# Side-chain changes in a nanobody against a FAS1 domain-containing protein

The target is a FAS1 domain-containing protein from the green algal family Scenedesmaceae, possibly represented here by a single domain. The binder is a 122-residue nanobody, numbered sequentially along its chain rather than by an antibody scheme. All structures and binding effects described here are computed, and none has been measured.

Target sequence: MIMDAVAKDAATKAMLRLPLNVTAFVPTDTAFAKAAAKFGLGNDTSKLMANTCLLNALLKYHIMSPGMTQAKLATITSKNSMLVVSSTVNGATKTTAKVLKFKVEGNNIRVQGGATSATLGKIRNVVAGKGILHNVDHVLLPSANLTTLAQMTGCKVTL

Starting design: QVQLVESGGGLVQAGGSLRLSCAASGRTLDNWVVGWFRQAPGKERDIVAAINLLLDSTYYADSVKGRFTISRDNAKNTVYLQMNSLKPEDTAVYYCNAQQITFGYKGRETSWGQGTQVTVSS

The predicted pose of the binder on its target:
């Protein structure tokens, strides 16, 4: 959800005012190219973007509750993302939220995923209703290995 | 392109109930925000309720809290608005809107349905 891309019509403005009290880390287009390269796809993001299951899981990994400015992010070391993975143990379902970690670096924040980290871009602290948006310079990944990512999310990987 | 079709509107007495449906085709809505809006004659189109289908969170305007419930049926790719304890002031054309949740990547879609009339008589 990027304010600059969507502020042109009344319905979009109304939907952005919904009380979605979340923080969203929004990767740049360059960050997506870096992610494709990491998975051995060169700079071609099309196969990654076509896998809706993985994309939805990655969307959830970039979202956490509540809405936090950069200043608030500087006061914490970790937070559960919205990506929750399931496993079955003795017939019972167990769920685990995948964690993001935070480190202050000068006048910026490093957001650390399981396999990648990112720094907040110049566009940050963007208010969208009760939510806060920050650009980041890398896609946050809970794993660098596509097989592990597929297992963790329950997605099929066909690249 | 997602196409949205509203249904379930009609005439009902005050205190009655209606269930509106917003059926989507063209795309599965599992990473979309769907909102119900209403517009009475001479008034602006106002949000009534919304559901974030990725995060399973909901929103209700104060005027409908406790009376209206938004829900989804993923198998039918449909979002519902259950409207209970209807009042004459709920009379309006009800519209469904869907907006794709993206990383801000190009190709984000938004769509409106054609609207369905709800009339609540005294």
């Amino acid at each position: 959800m990027i304010m600059d891309a969507v502020a042109k019509d009344a319905a979009t403005k109304a939907m952005l005012r919904l009380p979605l009290n979340v923080t969203a880390f929004v990767p740049t287009d360059t960050a997506f190219a870096k992610a494709a390269a990491k998975f051995g796809l060169g700079n071609d993001t099309s196969k990654l973007m076509a896998n809706t299951c993985l994309l939805n899981a990655l969307l959830k990994y970039h979202i956490m509750s509540p809405g936090m400015t950069q200043a608030k992010l500087a006061t914490i070391t970790s937070k559960n993302s919205m990506l929750v993975v399931s496993s079955t143990v003795n017939g019972a379902t167990k769920t685990t939220a995948k964690v993001l970690k935070f480190k202050v670096e000068g006048n910026n924040i490093r957001v650390q995923g399981g396999a990648t980290s990112a720094t907040l871009g110049k566009i940050r602290n963007v208010v969208a209703g009760k939510g806060i948006l920050h650009n980041v310079d890398h896609v946050l990944l809970p794993s660098a290995n596509l097989t592990t990512l597929a297992q963790m999310t329950g997605c099929k990987v066909t690249l | 392109q997602v196409q949205l079709v509203e249904s379930g509107g009609g005439l009902v007495q005050a205190g009655g109930s209606l269930r509106l449906s917003c059926a989507a085709s063209g795309r599965t809505l599992d990473n979309w925000v769907v909102g119900w809006f209403r517009q009475a004659p001479g008034k602006e189109r106002d949000i009534v309720a919304a559901i974030n289908l990725l995060l399973d969170s909901t929103y209700y305007a104060d005027s409908v809290k406790g009376r209206f419930t938004i829900s989804r049926d993923n198998a039918k790719n449909t979002v519902y608005l259950q409207m209970n304890s209807l009042k004459p002031e709920d009379t309006a054309v009800y519209y469904c809107n869907a907006q794709q949740i993206t990383f801000g990547y190009k190709g984000r879609e938004t769509s409106w349905g054609q609207g369905t009339q709800v009339t609540v008589s005294s």

The starting design sits against a largely helical surface. Its framework residues Phe37 and Trp112, with Val33 of CDR1 and Gln99 of CDR3, cover the target helix bearing Ala11, Thr12, Ala14 and Met15. In CDR2, Ala50 and Tyr59 meet the target loop around Leu18, while Leu54 and Leu55 reach the region from target Asn56 to Ile63. Phe103 and Tyr105 extend the CDR3 contact toward target Leu59, Phe32 and Met49.

## Gly35Phe and Ala50Lys

In the variant with Gly35Phe and Ala50Lys, predicted recognition of the target is poorer than in the running best, which is the starting design. Beforehand, Gly35 of CDR1 only grazes target Met15, and Ala50 rests against target Leu18. The variant has no reliable placement on the target. A large ring and a long charged chain may both fit badly against these nonpolar residues, but their effects cannot be separated. Neither is kept.

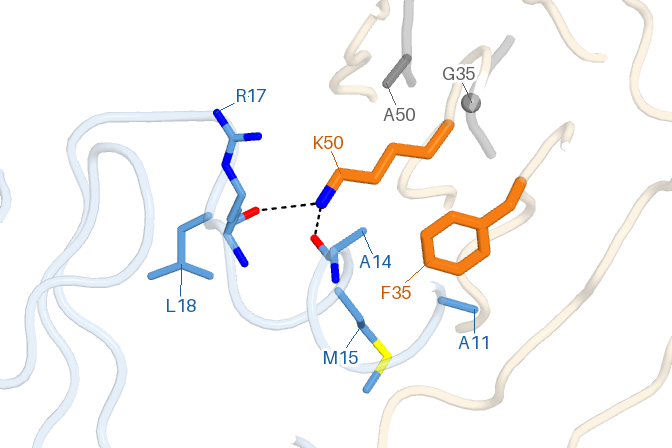
Gly35Phe and Ala50Lys near target Ala14, Met15 and Leu18, with old side chains in gray, new ones in orange and target residues in blue. Throughout, dashed lines are the polar contacts of just the one model drawn; the text counts only contacts that most of the models share.

## Val34Arg

Binding to the target after Val34Arg is predicted to be reduced, and the change is dropped. Val34 in CDR1 has only marginal contact with target Met15, and with arginine the complex cannot be modelled with confidence. This position usually faces the nanobody core, so a charge here may disturb the binder's own fold.

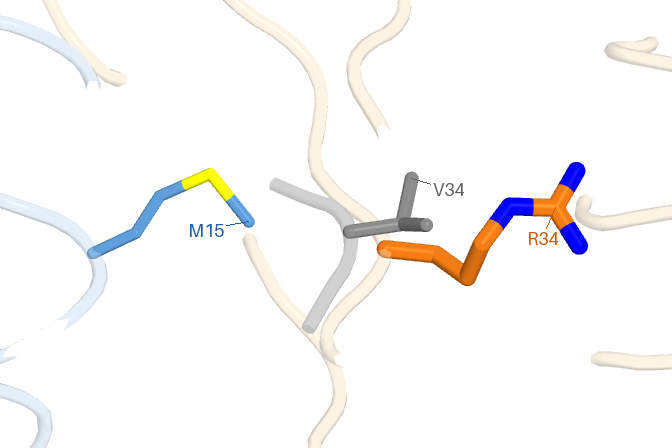
Val34Arg beside target Met15.

## Gln99His

As a result of Gln99His, predicted affinity is neither appreciably gained nor lost. The CDR3 glutamine lies against target Thr12 and Met15, whereas histidine retains only Met15. The Thr12 contact therefore seems dispensable in this setting, although Gln99 stays.

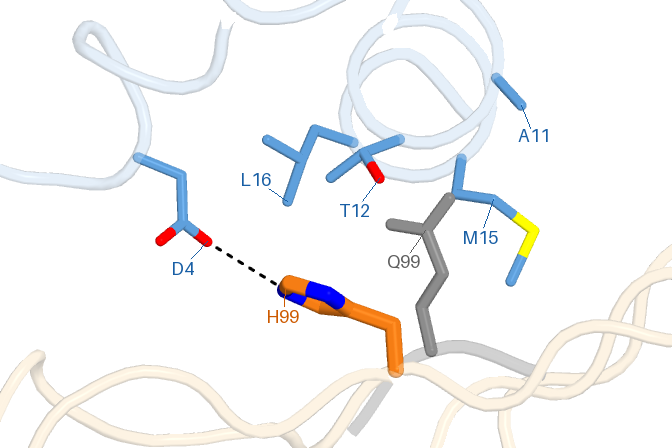
Gln99His with target Ala11, Thr12 and Met15.

## Asn52Phe

With Asn52Phe in place, the binder is expected roughly to match the running best. Asn52 in CDR2 skims target Leu20, while the phenylalanine settles against target Leu18. Elsewhere the binder gains contacts with target Ala10, Ala11 and Arg17, but its Phe37, Leu55 and Tyr59 lose Met15, Ile63 and Pro19, respectively. The ring appears to redistribute contact without net benefit and is not retained.

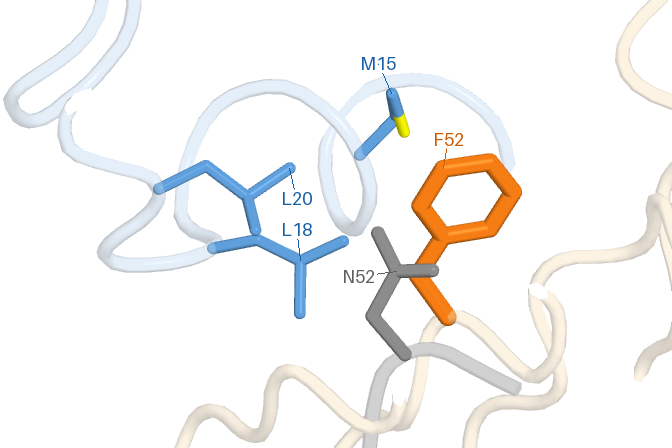
Asn52Phe with target Met15, Leu18 and Leu20.

## Val33Ile and Leu54Ala

Carrying Val33Ile and Leu54Ala, the binder forms a weaker predicted interaction than the running best. Val33 originally touches target Met15, and Leu54 spans target Asn56, Leu59 and Lys60. No dependable binding geometry emerges for the variant. Alanine may leave a gap against the helix, or isoleucine may crowd Met15. Both changes are discarded.

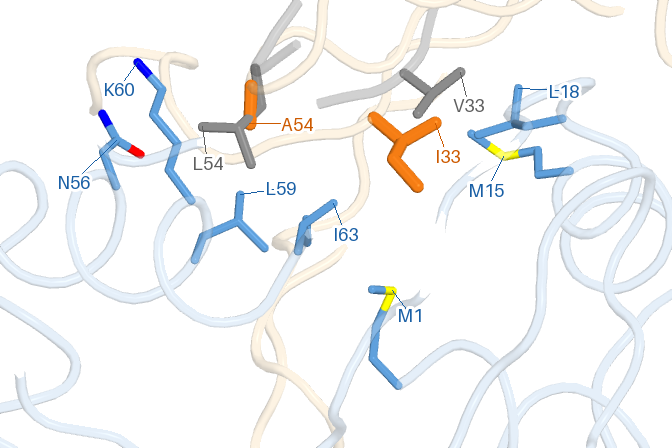
Val33Ile and Leu54Ala with target Met15, Asn56, Leu59 and Lys60.

## Phe103Ser

After Phe103Ser, the computed affinity for the target is lower. The CDR3 phenylalanine lies against target Leu59 and His62, and the serine variant cannot be placed reliably. A small hydroxyl side chain probably cannot replace the ring's nonpolar surface, so Phe103 remains.

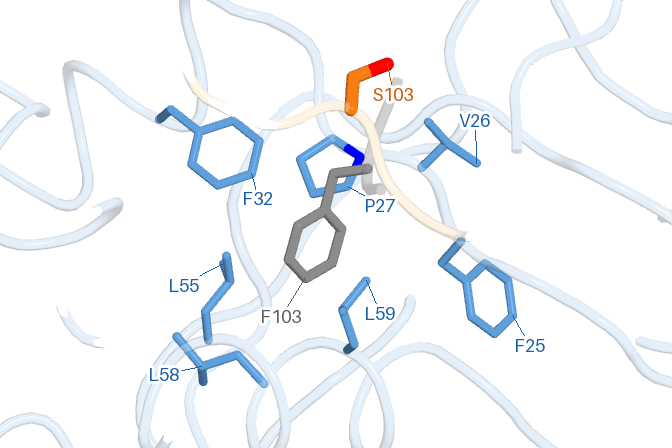
Phe103Ser, with the variant laid onto the earlier design's pose, among target Val26, Pro27, Phe32, Leu55, Leu58 and Leu59.

## Asn31Thr

In the Asn31Thr variant, predicted recognition is about equal to that of the running best. Asn31 in CDR1 brushes target Asn56, whereas threonine hydrogen-bonds to it and also contacts target Leu59. These closer contacts bring no evident advantage, and the change is not kept.

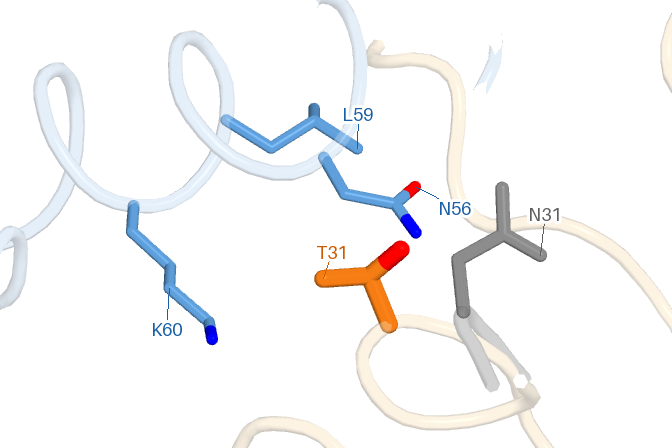
Asn31Thr with target Asn56, Leu59 and Lys60.

## Leu55Tyr

Binding after Leu55Tyr is predicted to decline. The binder's Leu55 fits against target Ile63 and Met82, and the tyrosine variant yields no trustworthy complex. This nonpolar patch may suit an aliphatic chain better than a longer, rigid ring tipped with a hydroxyl. Leucine stays.

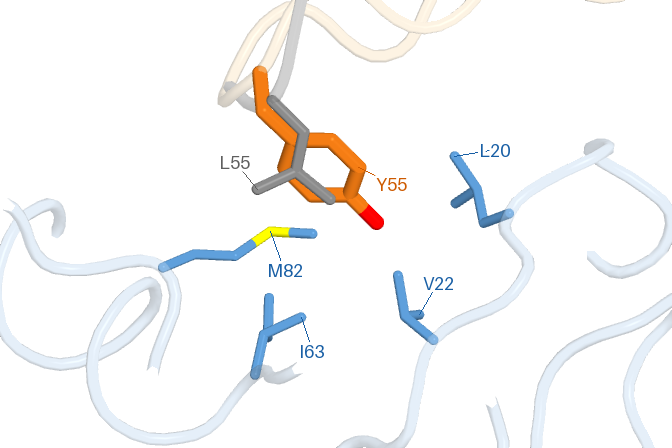
Leu55Tyr with target Leu20, Val22, Ile63 and Met82.

## Tyr105Pro

As a result of Tyr105Pro, the binder gains predicted affinity. Tyrosine contacts target Phe32 and Met49 and hydrogen-bonds to target Thr45. Proline gives these up and touches target Met1, while the binder's Ile101 gains contact with target Leu59. Since proline restricts the backbone, the benefit may come from a better shape for CDR3. This design becomes the running best.

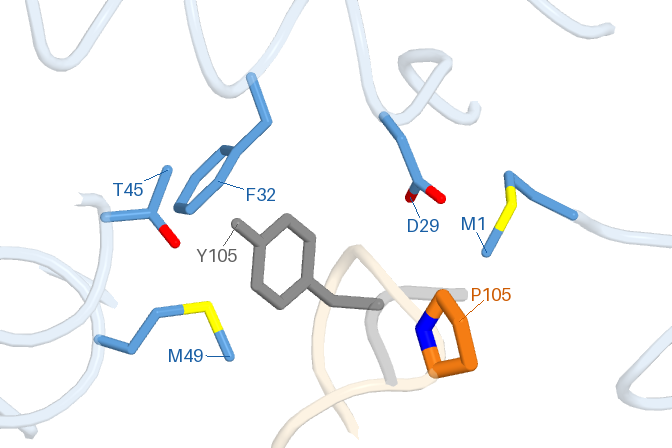
Tyr105Pro with target Met1, Phe32, Thr45 and Met49.

## Asp30Ser

With Asp30Ser in place, the binder is predicted to outbind the running best. Asp30 in CDR1 makes only glancing contact with target Thr52 and Asn56. Serine forms a hydrogen bond to Asn56, and the binder's Phe103 gains contact with target Val26. A small neutral group may approach this helix more easily than a carboxylate, which is costly to strip of water. The change is carried forward.

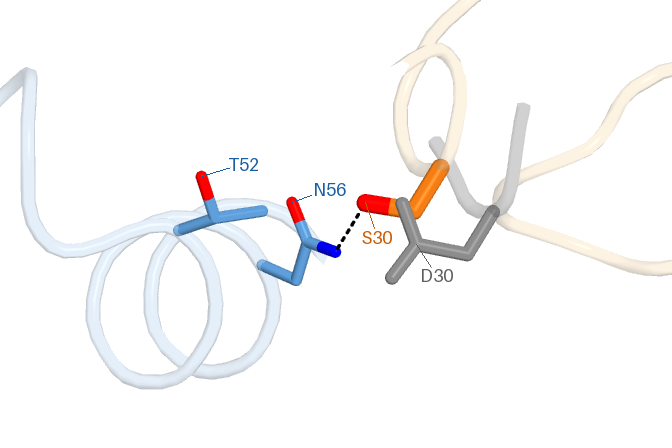
Asp30Ser with target Thr52 and Asn56.

## Ser57Val

Carrying Ser57Val, the binder forms a modelled interaction that approximately matches that of the running best. Ser57 in CDR2 hardly reaches target Leu20. Valine makes a firmer nonpolar contact there, but the binder's Phe103 loses target Val26. The two effects may offset each other, and the running best is unchanged.

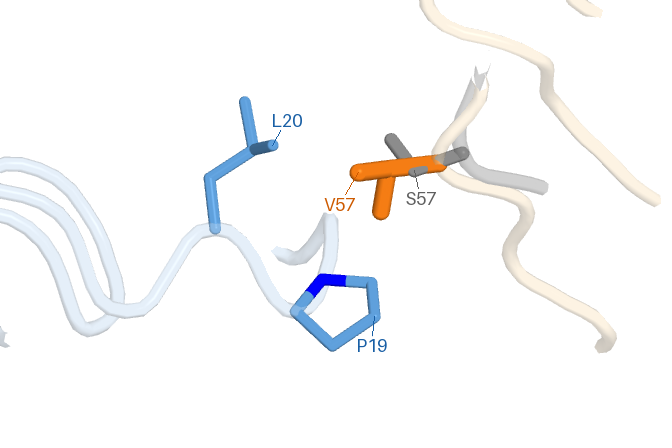
Ser57Val with target Pro19 and Leu20.

## Ser57Val and Thr102Pro

After Ser57Val and Thr102Pro together, the predicted affinity is much higher. Where serine skimmed target Leu20, Val57 lies against both Pro19 and Leu20. In CDR3, Thr102 lightly touches target Ile2, Met49 and Leu59, and Pro102 merely grazes Val26. The binder's Phe37 gains target Ala14, its Tyr59 exchanges Pro19 for Arg17, and its Phe103 loses Val26.

Ser57Val alone makes little difference, so the gain points to Thr102Pro, by itself or in concert with the valine. Proline's sparse contacts do not explain it, but the ring may hold the loop in a shape that seats Phe103 well. Both changes enter the running best.

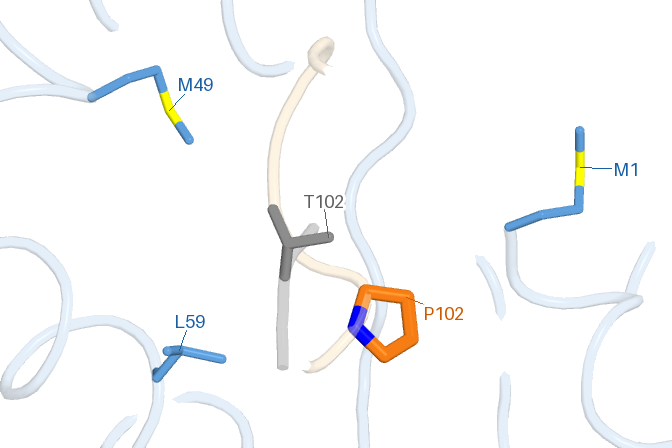
Thr102Pro with target Met1, Met49 and Leu59.

## Ile101Phe and Gly104Leu

In the variant with Ile101Phe and Gly104Leu, predicted recognition is far poorer than in the running best. These CDR3 positions previously make slight contacts, Ile101 with target Leu59 and Gly104 with target Asp29, Phe32 and Met49. Phe101 now reaches target Ile63, and Leu104 meets target Leu55. The binder's Phe103 trades target Pro27 for Ala24 and Val26, while its Val57 loses Pro19 and its Tyr59 returns from Arg17 to Pro19. Added bulk or the loss of glycine's backbone freedom may displace the loop, though neither change is isolated. Both are dropped.

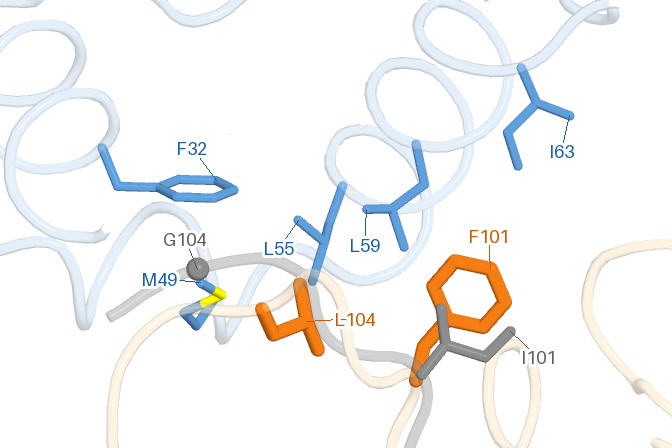
Ile101Phe and Gly104Leu with target Phe32, Met49, Leu55, Leu59 and Ile63.

## Glu109Tyr

Binding after Glu109Tyr is predicted to be essentially unchanged. Neither side chain at this CDR3 position maintains contact with the target, which plausibly explains why exchanging a charge for a ring matters little. Glu109 stays.

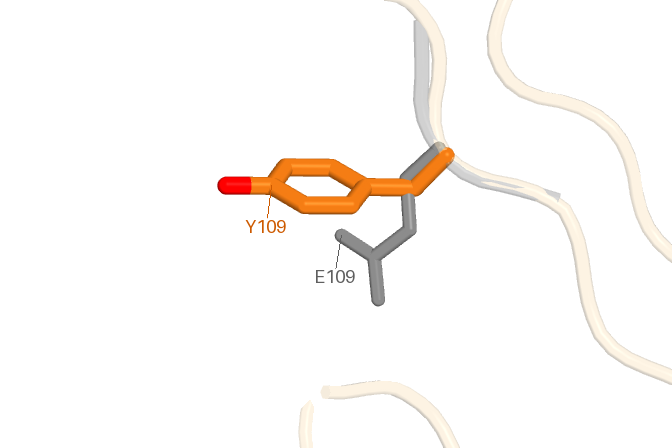
Glu109Tyr, with no target residue close enough to be drawn.

## Phe103His

As a result of Phe103His, much predicted affinity is lost. In the running best, Phe103 nestles among target Pro27, Phe32, Leu55, Leu58, Leu59 and His62. With histidine, no convincing pose is found. Histidine preserves a flat ring but, like serine, is smaller and more polar, which suggests that this pocket needs hydrophobic bulk. The change is rejected.

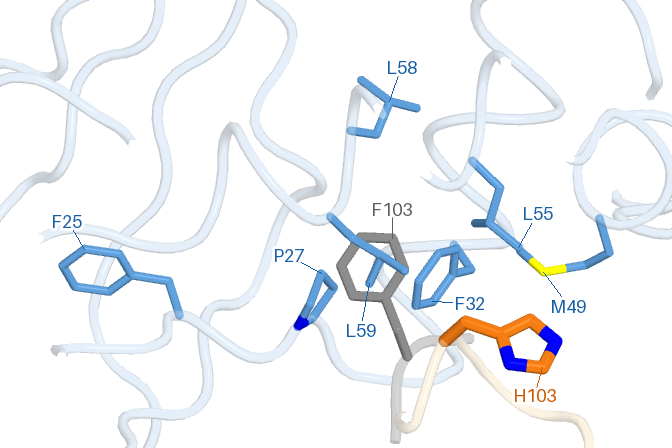
Phe103His with target Pro27, Phe32, Leu55, Leu58 and Leu59.

## Pro105Phe

With Pro105Phe in place, the binder is predicted to underperform the running best. Pro105 by now rests against target Asp29, Phe32, Thr45 and Met49. Phenylalanine only brushes target Met1 and Asp29, and the binder's Phe103 loses target Leu58. Both aromatic residues tried here fare worse than proline, consistent with a need for a compact, constrained turn. Proline is retained.

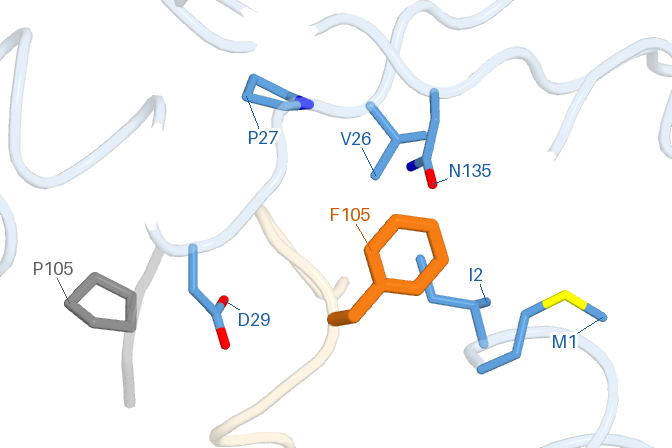
Pro105Phe, with the old binder laid onto the new pose, near target Met1, Val26, Pro27 and Asp29.

## The final design and the target's preferences

The best design overall combines Asp30Ser, Ser57Val, Thr102Pro and Tyr105Pro. It is predicted to bind far better than the start, and its interface is modelled with confidence.

Final design: QVQLVESGGGLVQAGGSLRLSCAASGRTLSNWVVGWFRQAPGKERDIVAAINLLLDVTYYADSVKGRFTISRDNAKNTVYLQMNSLKPEDTAVYYCNAQQIPFGPKGRETSWGQGTQVTVSS

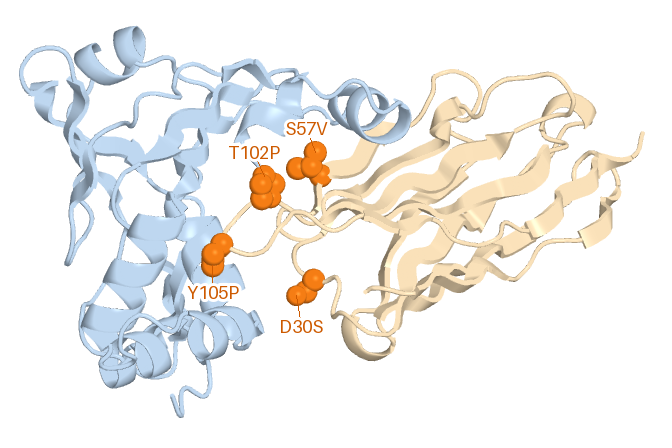
The final complex, with the target in pale blue, the binder in pale orange and side chains that differ from the start as orange spheres.

The predictions favor a large hydrophobic ring at binder position 103, filling the target pocket around Phe32, Leu58 and Leu59, with prolines at 102 and 105 that probably shape the loop. They also favor a small, neutral hydrogen-bonding residue at 30, facing target Asn56. In CDR2, the leucines at 54 and 55 cover target Leu59, Ile63 and Met82, while Val57 and Tyr59 cover Arg17 to Leu20. The binder's Val33, Phe37, Ile47 and Ala50 supply a nonpolar surface for target Met15 and its neighbours.

The predictions disfavor small or polar replacements at binder position 103, aromatic residues at 105, tyrosine at 55 and arginine at 34. They also disfavor the paired enlargements at 35 and 50 and at 101 and 104, as well as Val33Ile combined with Leu54Ala. Positions 31, 52, 99 and 109 tolerate the substitutions tried without benefiting from them. On this target, predicted binding seems to depend more on how CDR3 seats its phenylalanine than on simply adding contacts.